# Redesigning a minibinder for DNA-binding protein HU

The target is DNA-binding protein HU from unclassified Planctomycetota.

Target sequence: MGNRVQTTTKKDLVNRIADETGQTKVVVKEIVQRFLDEVIDELASGNRLEFREFGVFEVRERAARRAQNPRTLQKVEVPSKRVVKFKVGRLMREKVEDPPEEEPVVKPEPEKLEPAKPPIPRPSSNSPF

Starting minibinder: SSSSSEKEKAKALIAYIMKAMGASPDPLEKFIKAAVEVLNKHGIDVTVEEAKEAAEEALRKSS

The two are predicted to dock like this:
Amino acid sequence: MGNRVQTTTKKDLVNRIADETGQTKVVVKEIVQRFLDEVIDELASGNRLEFREFGVFEVRERAARRAQNPRTLQKVEVPSKRVVKFKVGRLMREKVEDPPEEEPVVKPEPEKLEPAKPPIPRPSSNSPF
Amino acid sequence: SSSSSEKEKAKALIAYIMKAMGASPDPLEKFIKAAVEVLNKHGIDVTVEEAKEAAEEALRKSS
């Protein structure tokens, strides 16, 4: 089982959307950036963002705590901080937890194992009519 | 004309994004306004109302 994990960047998504919609990459990139900026601004305001079947972004607060500096053994206060939490929506959960046959397999061939030799053209299959 | 073809592609882009996120146009109107601003900046003459209508139509057809 391979452990290859591919990273898809914002640029990759922008290119894909532009190809699928026929819109220029510059316009798609700017709209995607504005969308992401609006998401960040909404969460920075402490608001909840609900994208129905996709999922929900919300802000949670971690309690203040004390920690010890491991080098000096001196106690340090760690203030409370706000963190973003993402709750997976139904559509995403179903697709991730029940993986589809979308993974890039070379070919689900049942038993054709003659790859090293080019398929010999059987003349009978190339009918002469 | 080319202006009309660019307008239709812009509406399709907005509908594509709104559908992909499962959003409705009403709760995300500020996102639609931002997208229209970008489109207008690039010379594509789309109004917010036209973009909202395109998003709503796309969501209706997909249901």
């Amino acid at each position: 089982m391979g452990n290859r994990v591919q990273t898809t960047t914002k640029k990759d998504l922008v290119n894909r959307i532009a190809d699928e919609t026929g819109q220029t990459k510059v316009v798609v990139k700017e709209i995607v950036q504005r969308f992401l900026d609006e998401v960040i601004d909404e969460l920075a305001s402490g608001n909840r963002l609900e994208f129905r079947e996709f999922g929900v972004f919300e802000v949670r607060e971690r309690a203040a705590r004390r920690a010890q500096n491991p080098r000096t053994l001196q106690k340090v206060e760690v203030p409370s901080k706000r963190v973003v939490k993402f709750k997976v929506g139904r559509l995403m959960r179903e697709k991730v937890e029940d993986p589809p046959e979308e993974e890039p397999v070379v070919k689900p061939e049942p038993e054709k194992l003659e790859p090293a030799k080019p398929p010999i053209p059987r003349p009978s299959s190339n009918s002469p009519f | 004309s080319s202006s009309s073809s660019e307008k239709e592609k812009a509406k399709a882009l907005i509908a594509y994004i709104m559908k992909a996120m499962g959003a409705s146009p009403d709760p995300l109107e500020k996102f639609i306004k931002a997208a229209v601003e970008v489109l207008n900046k690039h010379g594509i003459d789309v109004t917010v109302e036209e973009a909202k209508e395109a998003a709503e139509e796309a969501l209706r057809k997909s249901s």

All structures and outcomes here are computed predictions, not laboratory measurements.

## K9N, A34W and K41Y

The first variant combines K9N, A34W and K41Y, and computed binding goes down. In the starting binder, K9 rests against target G22, A34 meets target R34, and K41 forms a salt bridge with target E30. The variant cannot be placed reliably on HU, so contacts cannot explain the drop. The starting design stays.

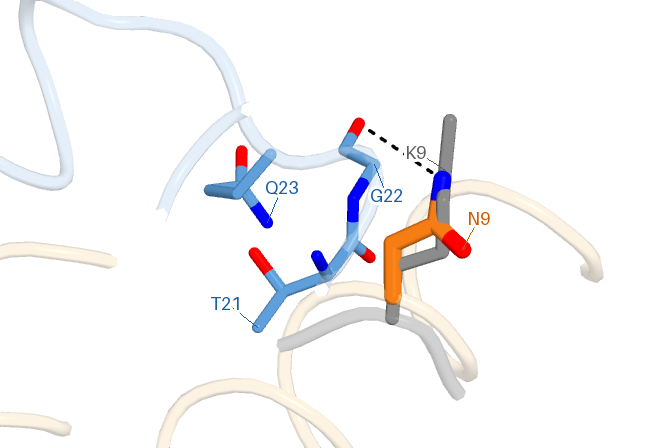
Binder K9N near target T21, G22 and Q23, with the old side chain gray, the new one orange and target residues blue. The close-ups each come from a single predicted structure, whose polar contacts are dashed; the text goes by what most predictions agree on, which may be fewer bonds.

## L13V and S62A

With L13V and S62A, computed binding goes up. In the binder's first helix, L13 contacts target T21, Q23 and V28. Valine keeps these and adds target I17 and I31, while binder A12 and I17 settle against target T21 and F35, respectively. The shorter hydrophobic side chain may let the helix sit closer. Binder loop position 62 makes no lasting contact either way. Both substitutions carry forward.

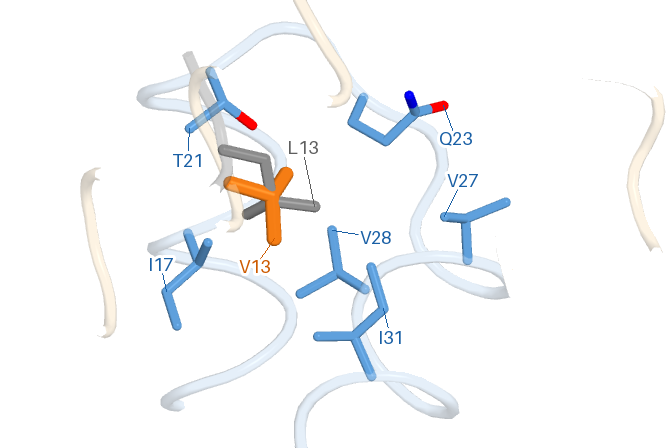
Binder L13V among target I17, T21, Q23, V28 and I31.

## V13Q and G22W

Pairing V13Q with G22W lowers computed binding relative to the best design so far. In the binder's loop, W22 gains a backbone hydrogen bond with target R52 and touches target E53 and L91. Binder Q13, however, loses target I17, and binder I17 leaves target F35. Polar glutamine may suit this largely hydrophobic patch poorly, though neither substitution is tested alone.

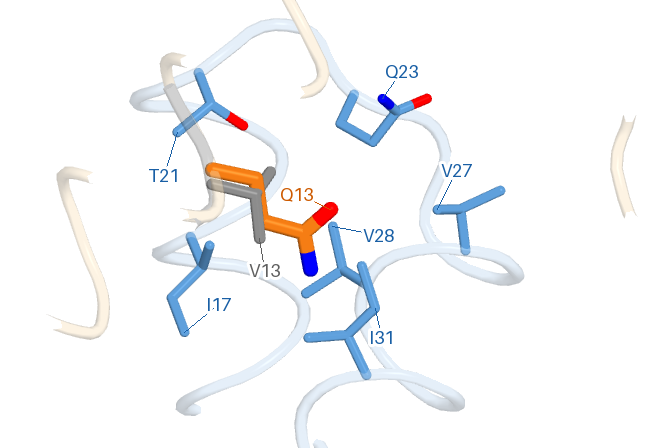
Binder V13Q beside target I17, T21, Q23, V28 and I31.

## A20R, M21F and G22R

Next come A20R, M21F and G22R, and computed binding rises. Binder F21 meets the same target residues as methionine did, F35, F51 and F54, but a rigid ring plausibly fits this aromatic cluster better. Binder R22 reaches target L91, whereas glycine only grazed target R52, and binder position 20 stays peripheral. The credit cannot be divided, and all three join the best design so far.

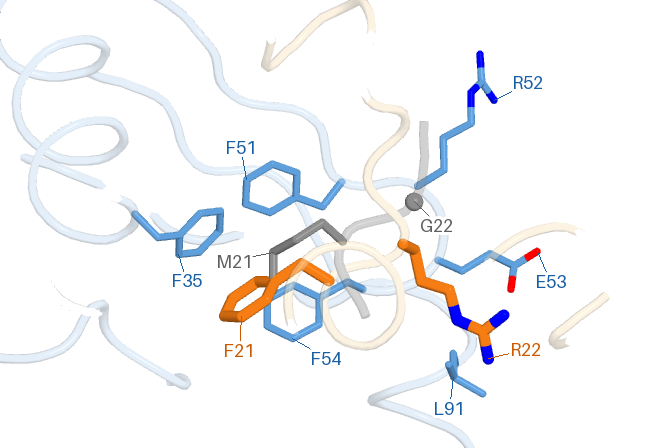
Binder M21F and G22R with target F35, F51, R52, F54 and L91.

## E6D, R22G and L28R

E6D, R22G and L28R together send computed binding sharply down. In the binder's second helix, L28 lies against target F51, while arginine finds no stable partner, perhaps because its charge is unwelcome on an aromatic surface. Binder G22 trades target L91 for a backbone hydrogen bond with target R52, and D6, like E6, only skims target Q23.

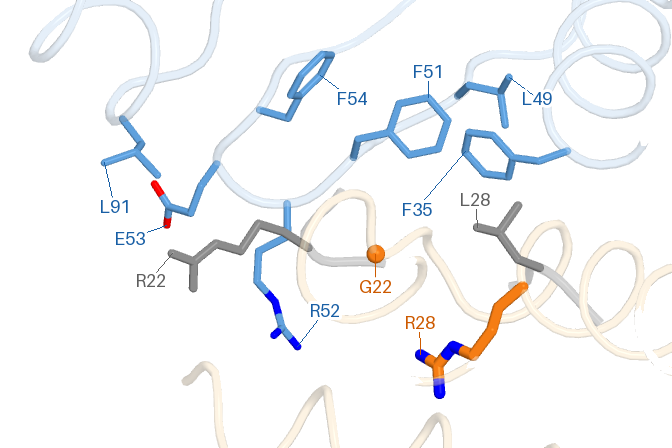
Binder R22G and L28R near target F51, R52 and L91.

## R20E and L39N

With R20E and L39N, computed binding stays about level. Binder position 20 hardly engages HU with either charge, which may explain its tolerance. Binder N39 has a looser hold on target I31 than leucine did, and binder E37 loses its salt bridge to target R34. The contacts do not explain why these losses cost so little. Neither substitution is kept.

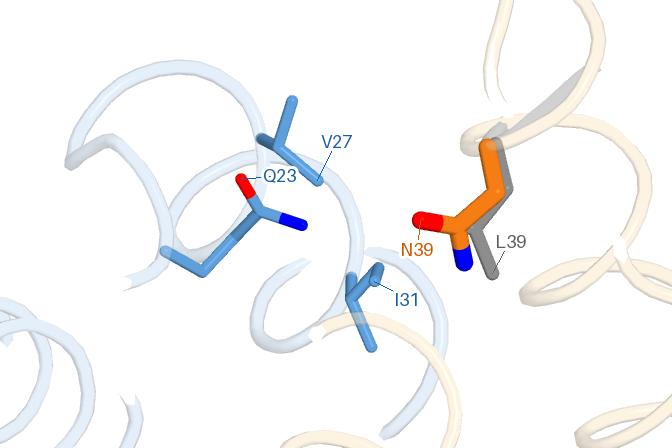
Binder L39N beside target Q23, V27 and I31.

## A12T and V38N

The variant with A12T and V38N shows a steep fall in computed binding. Binder position 12 keeps its contact with target T21. Binder V38 nestles against target E30, I31 and R34, but asparagine loses I31 and only brushes the others. The salt bridges from binder E37 and K41 also disappear, suggesting that valine anchors this stretch of helix.

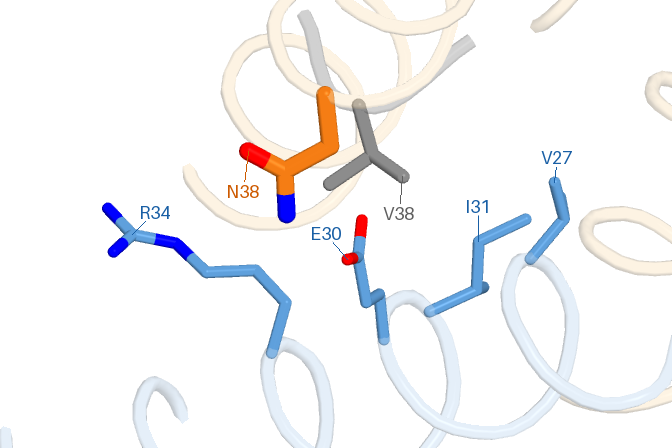
Binder V38N with target E30, I31 and R34.

## V13A and F21L

After V13A and F21L, computed binding is far lower. Binder A13 retains only target T21 from valine's broad patch, and binder I17 loses target F35. Binder L21 still reaches the target's phenylalanine cluster. Alanine is probably too small to fill valine's space, although losing the ring at binder position 21 may also matter.

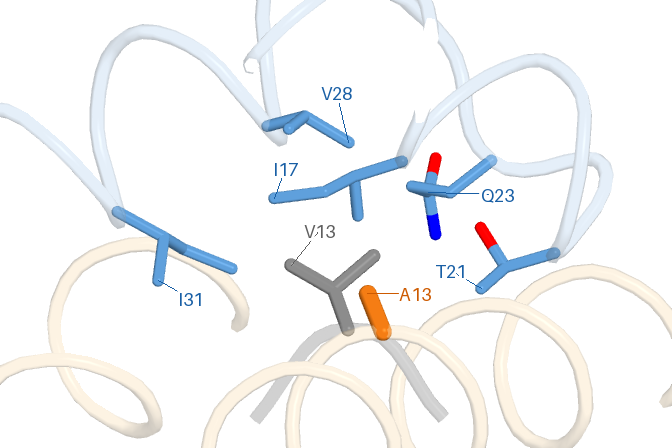
Binder V13A among target I17, T21, Q23, V28 and I31.

## R22L and V38D

Combining R22L with V38D drives computed binding far down. Beforehand, binder R22 touches target L91, and V38 sits against target E30, I31 and R34. No dependable complex is predicted for the variant. One possible cause is aspartate's negative charge arriving beside the target's acidic E30 and hydrophobic I31.

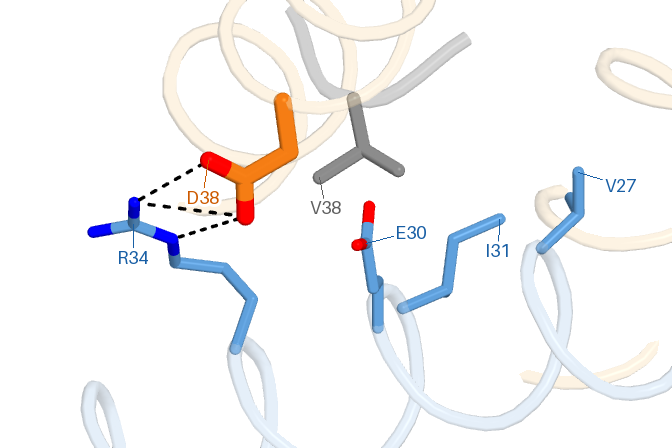
Binder V38D near target E30, I31 and R34.

## F31V and E37T

With F31V and E37T, computed binding drops heavily. Binder F31 spans target I31, F35 and E38, whereas valine reaches only F35. Binder T37, short and uncharged, cannot replace glutamate's salt bridge with target R34. Reduced packing and the missing charge pair could both contribute.

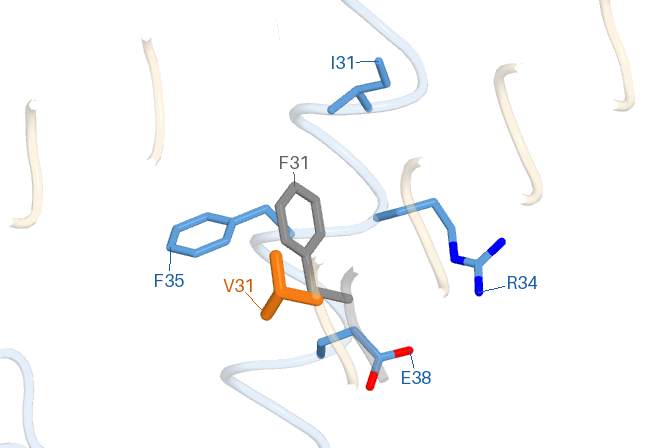
Binder F31V beside target I31, F35 and E38.

## Y16N and F31I

Y16N and F31I bring a large decrease in computed binding. Binder Y16 lies along target I17, E20 and T21. Asparagine keeps these neighbors, hydrogen bonding to E20, but offers much less surface. Isoleucine at binder position 31 loses target I31. A new salt bridge from binder R20 to target E20 apparently cannot make up for the missing rings.

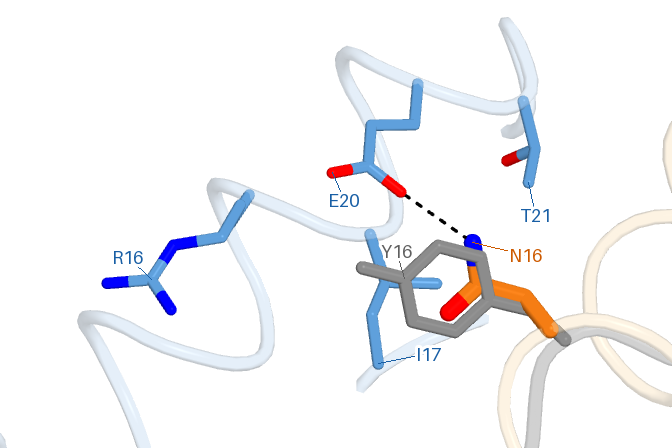
Binder Y16N with target R16, I17, E20 and T21.

## A12D, I17V and R20W

This variant carries A12D, I17V and R20W, and computed binding declines. Shortening binder I17 to valine keeps target F35 but gives up target V32. Binder D12 still meets target T21, now bringing a charge, and W20 gains target L13 and I17. The added contacts may be outweighed by looser packing or the cost of partly burying aspartate.

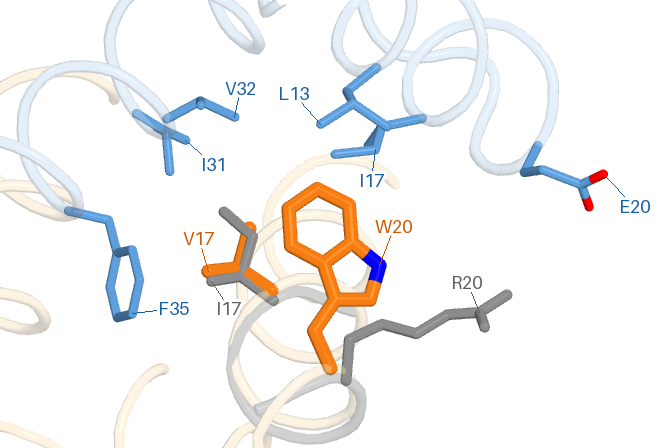
Binder I17V and R20W near target L13, I17, V32 and F35.

## K30Y and I44V

With K30Y and I44V, computed binding goes down. Binder K30 forms a salt bridge with target E42, which tyrosine exchanges for contact with target E38. Binder loop position 44 loses only a faint touch on target Q23. The positive charge facing this acidic patch seems the more important loss.

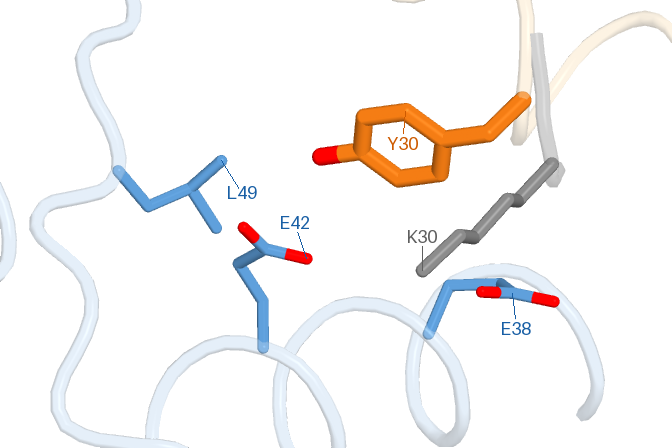
Binder K30Y beside target E38, E42 and L49.

## E6T and I17L

Introducing E6T and I17L reduces computed binding. Binder T6 gains a backbone hydrogen bond to target Q23. Binder L17, however, leaves target V32 and F35 for glancing contact with target I17 and I31, and binder V13 loses target V28. Leucine and isoleucine are the same size, so branching may matter here.

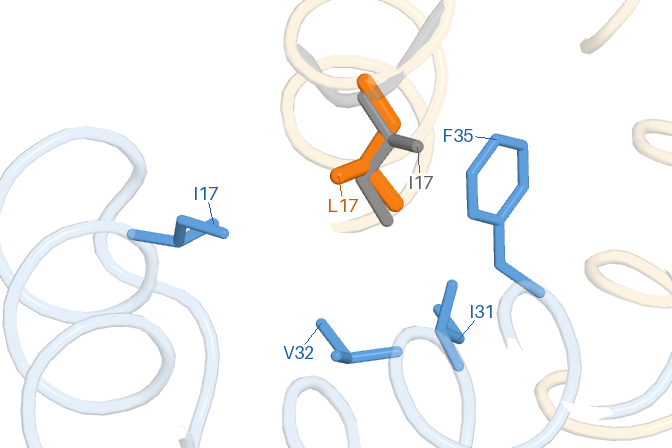
Binder I17L among target I17, I31, V32 and F35.

## E6Y, A12S and R22L

With E6Y, A12S and R22L, computed binding plunges. The replaced binder residues sit by target Q23, T21 and L91, respectively, but the new complex is too uncertain to interpret. Both variants containing R22L fare badly, which casts suspicion on it without isolating its effect.

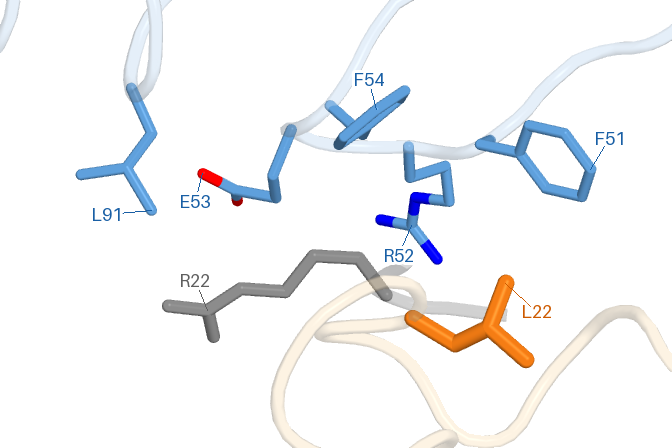
Binder R22L near target R52, E53 and L91.

## P27F and N40H

P27F and N40H raise computed binding. In the binder's second helix, P27 makes no lasting contact, while phenylalanine reaches target F35, E38, V39, L49 and F51. Covering this mostly hydrophobic surface is the likely benefit, since binder position 40 has no regular partner before or after. Both substitutions enter the best design so far.

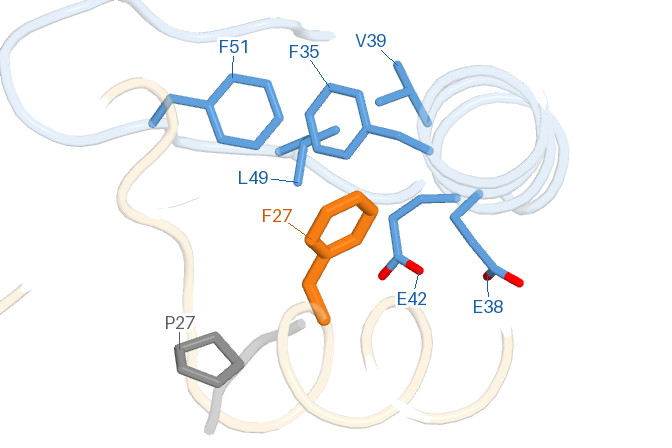
Binder P27F with target F35, E38, V39, L49 and F51.

## F21H, K30V and F31Y

Together, F21H, K30V and F31Y pull computed binding down sharply. Binder H21 stays among target F35, F51 and F54, but its polar ring probably suits them less. Binder V30 touches target E38 and forfeits the salt bridge to target E42, while binder Y31 and A35 both lose target I31. Any of these changes could contribute.

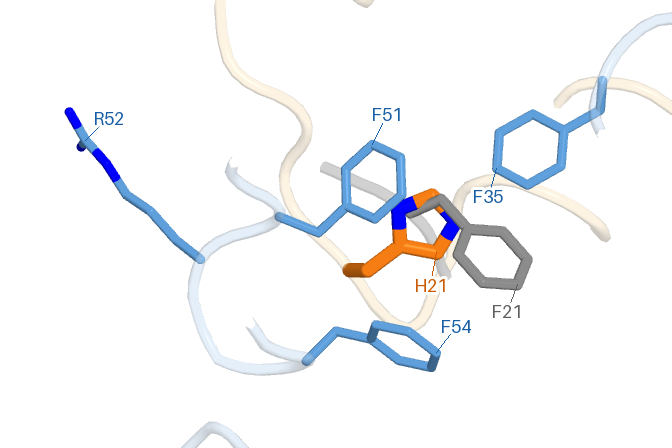
Binder F21H among target F35, F51 and F54.

## K11L and K30R

K11L and K30R leave computed binding essentially unchanged. Binder position 11 has no consistent contact with HU either way. Binder R30 preserves the salt bridge with target E42 and adds one with target E38, suggesting that either positive side chain serves. Neither substitution is carried forward.

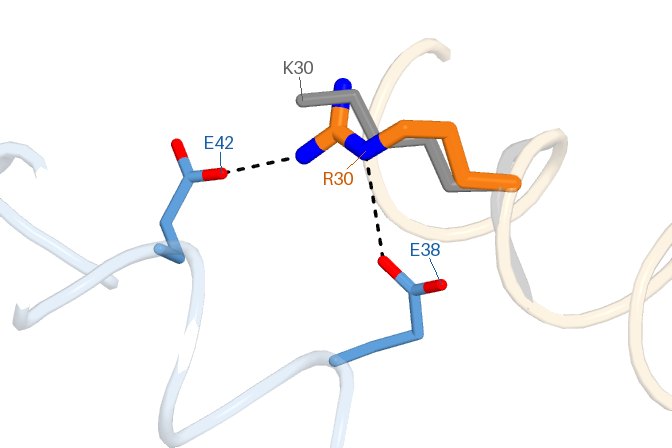
Binder K30R beside target E38 and E42.

## F27H and H42I

With F27H and H42I, computed binding falls. Binder H27 keeps only target L49 from the patch that phenylalanine covered. Binder I42 still meets target V27 and E30 but lacks histidine's hydrogen bond to E30. Both losses plausibly matter, despite new hydrogen bonds from the binder's first helix.

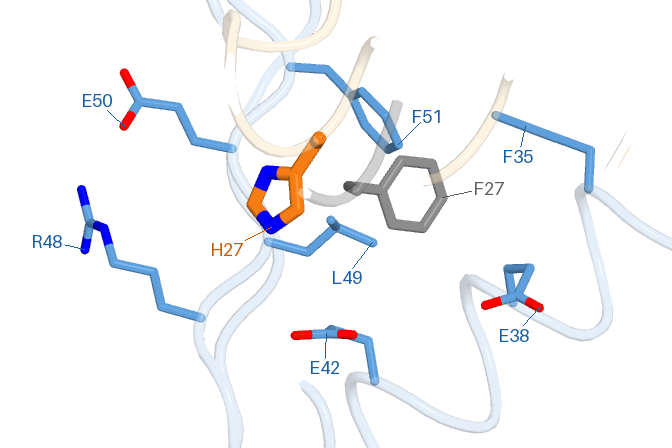
Binder F27H near target F35, E38, L49 and F51.

## The final design: L13V, A20R, M21F, G22R, P27F, N40H and S62A

The best design overall is the variant that adds P27F and N40H, and its computed binding is far above that of the start.

Final sequence: SSSSSEKEKAKAVIAYIMKRFRASPDFLEKFIKAAVEVLHKHGIDVTVEEAKEAAEEALRKAS

Its interface is predicted with confidence.

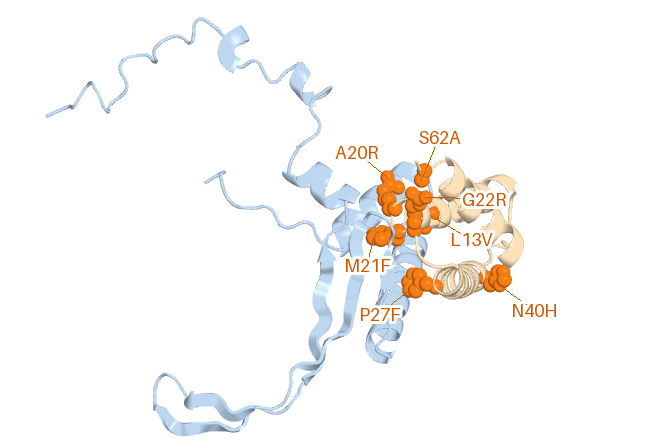
The final complex, with the target pale blue, the binder pale orange and side chains that differ from the start as orange spheres.

## What HU wants from a binder

The predictions favor a closely fitted hydrophobic core. Phenylalanines at binder positions 21, 27 and 31 gather around target F35 and extend to target I31, L49, F51 and F54. Binder V13, I17 and V38 supply compact, branched side chains, while Y16 lays a broad ring against target I17 and E20.

Around that core, the predictions favor complementary polar groups: lysine or arginine at binder position 30 for target E42, binder E37 for target R34, and binder K41 and H42 for target E30. In the loop, binder R22 makes a backbone hydrogen bond with target R52.

Because the substitutions come in groups, individual preferences remain inferences. Still, the predictions argue against shrinking the core side chains, changing the branching at binder position 17, or placing polar or charged residues at binder positions 13, 21, 27, 28 and 38. In these variants, an extra hydrogen bond or salt bridge does not rescue computed binding once the core's fit is disturbed.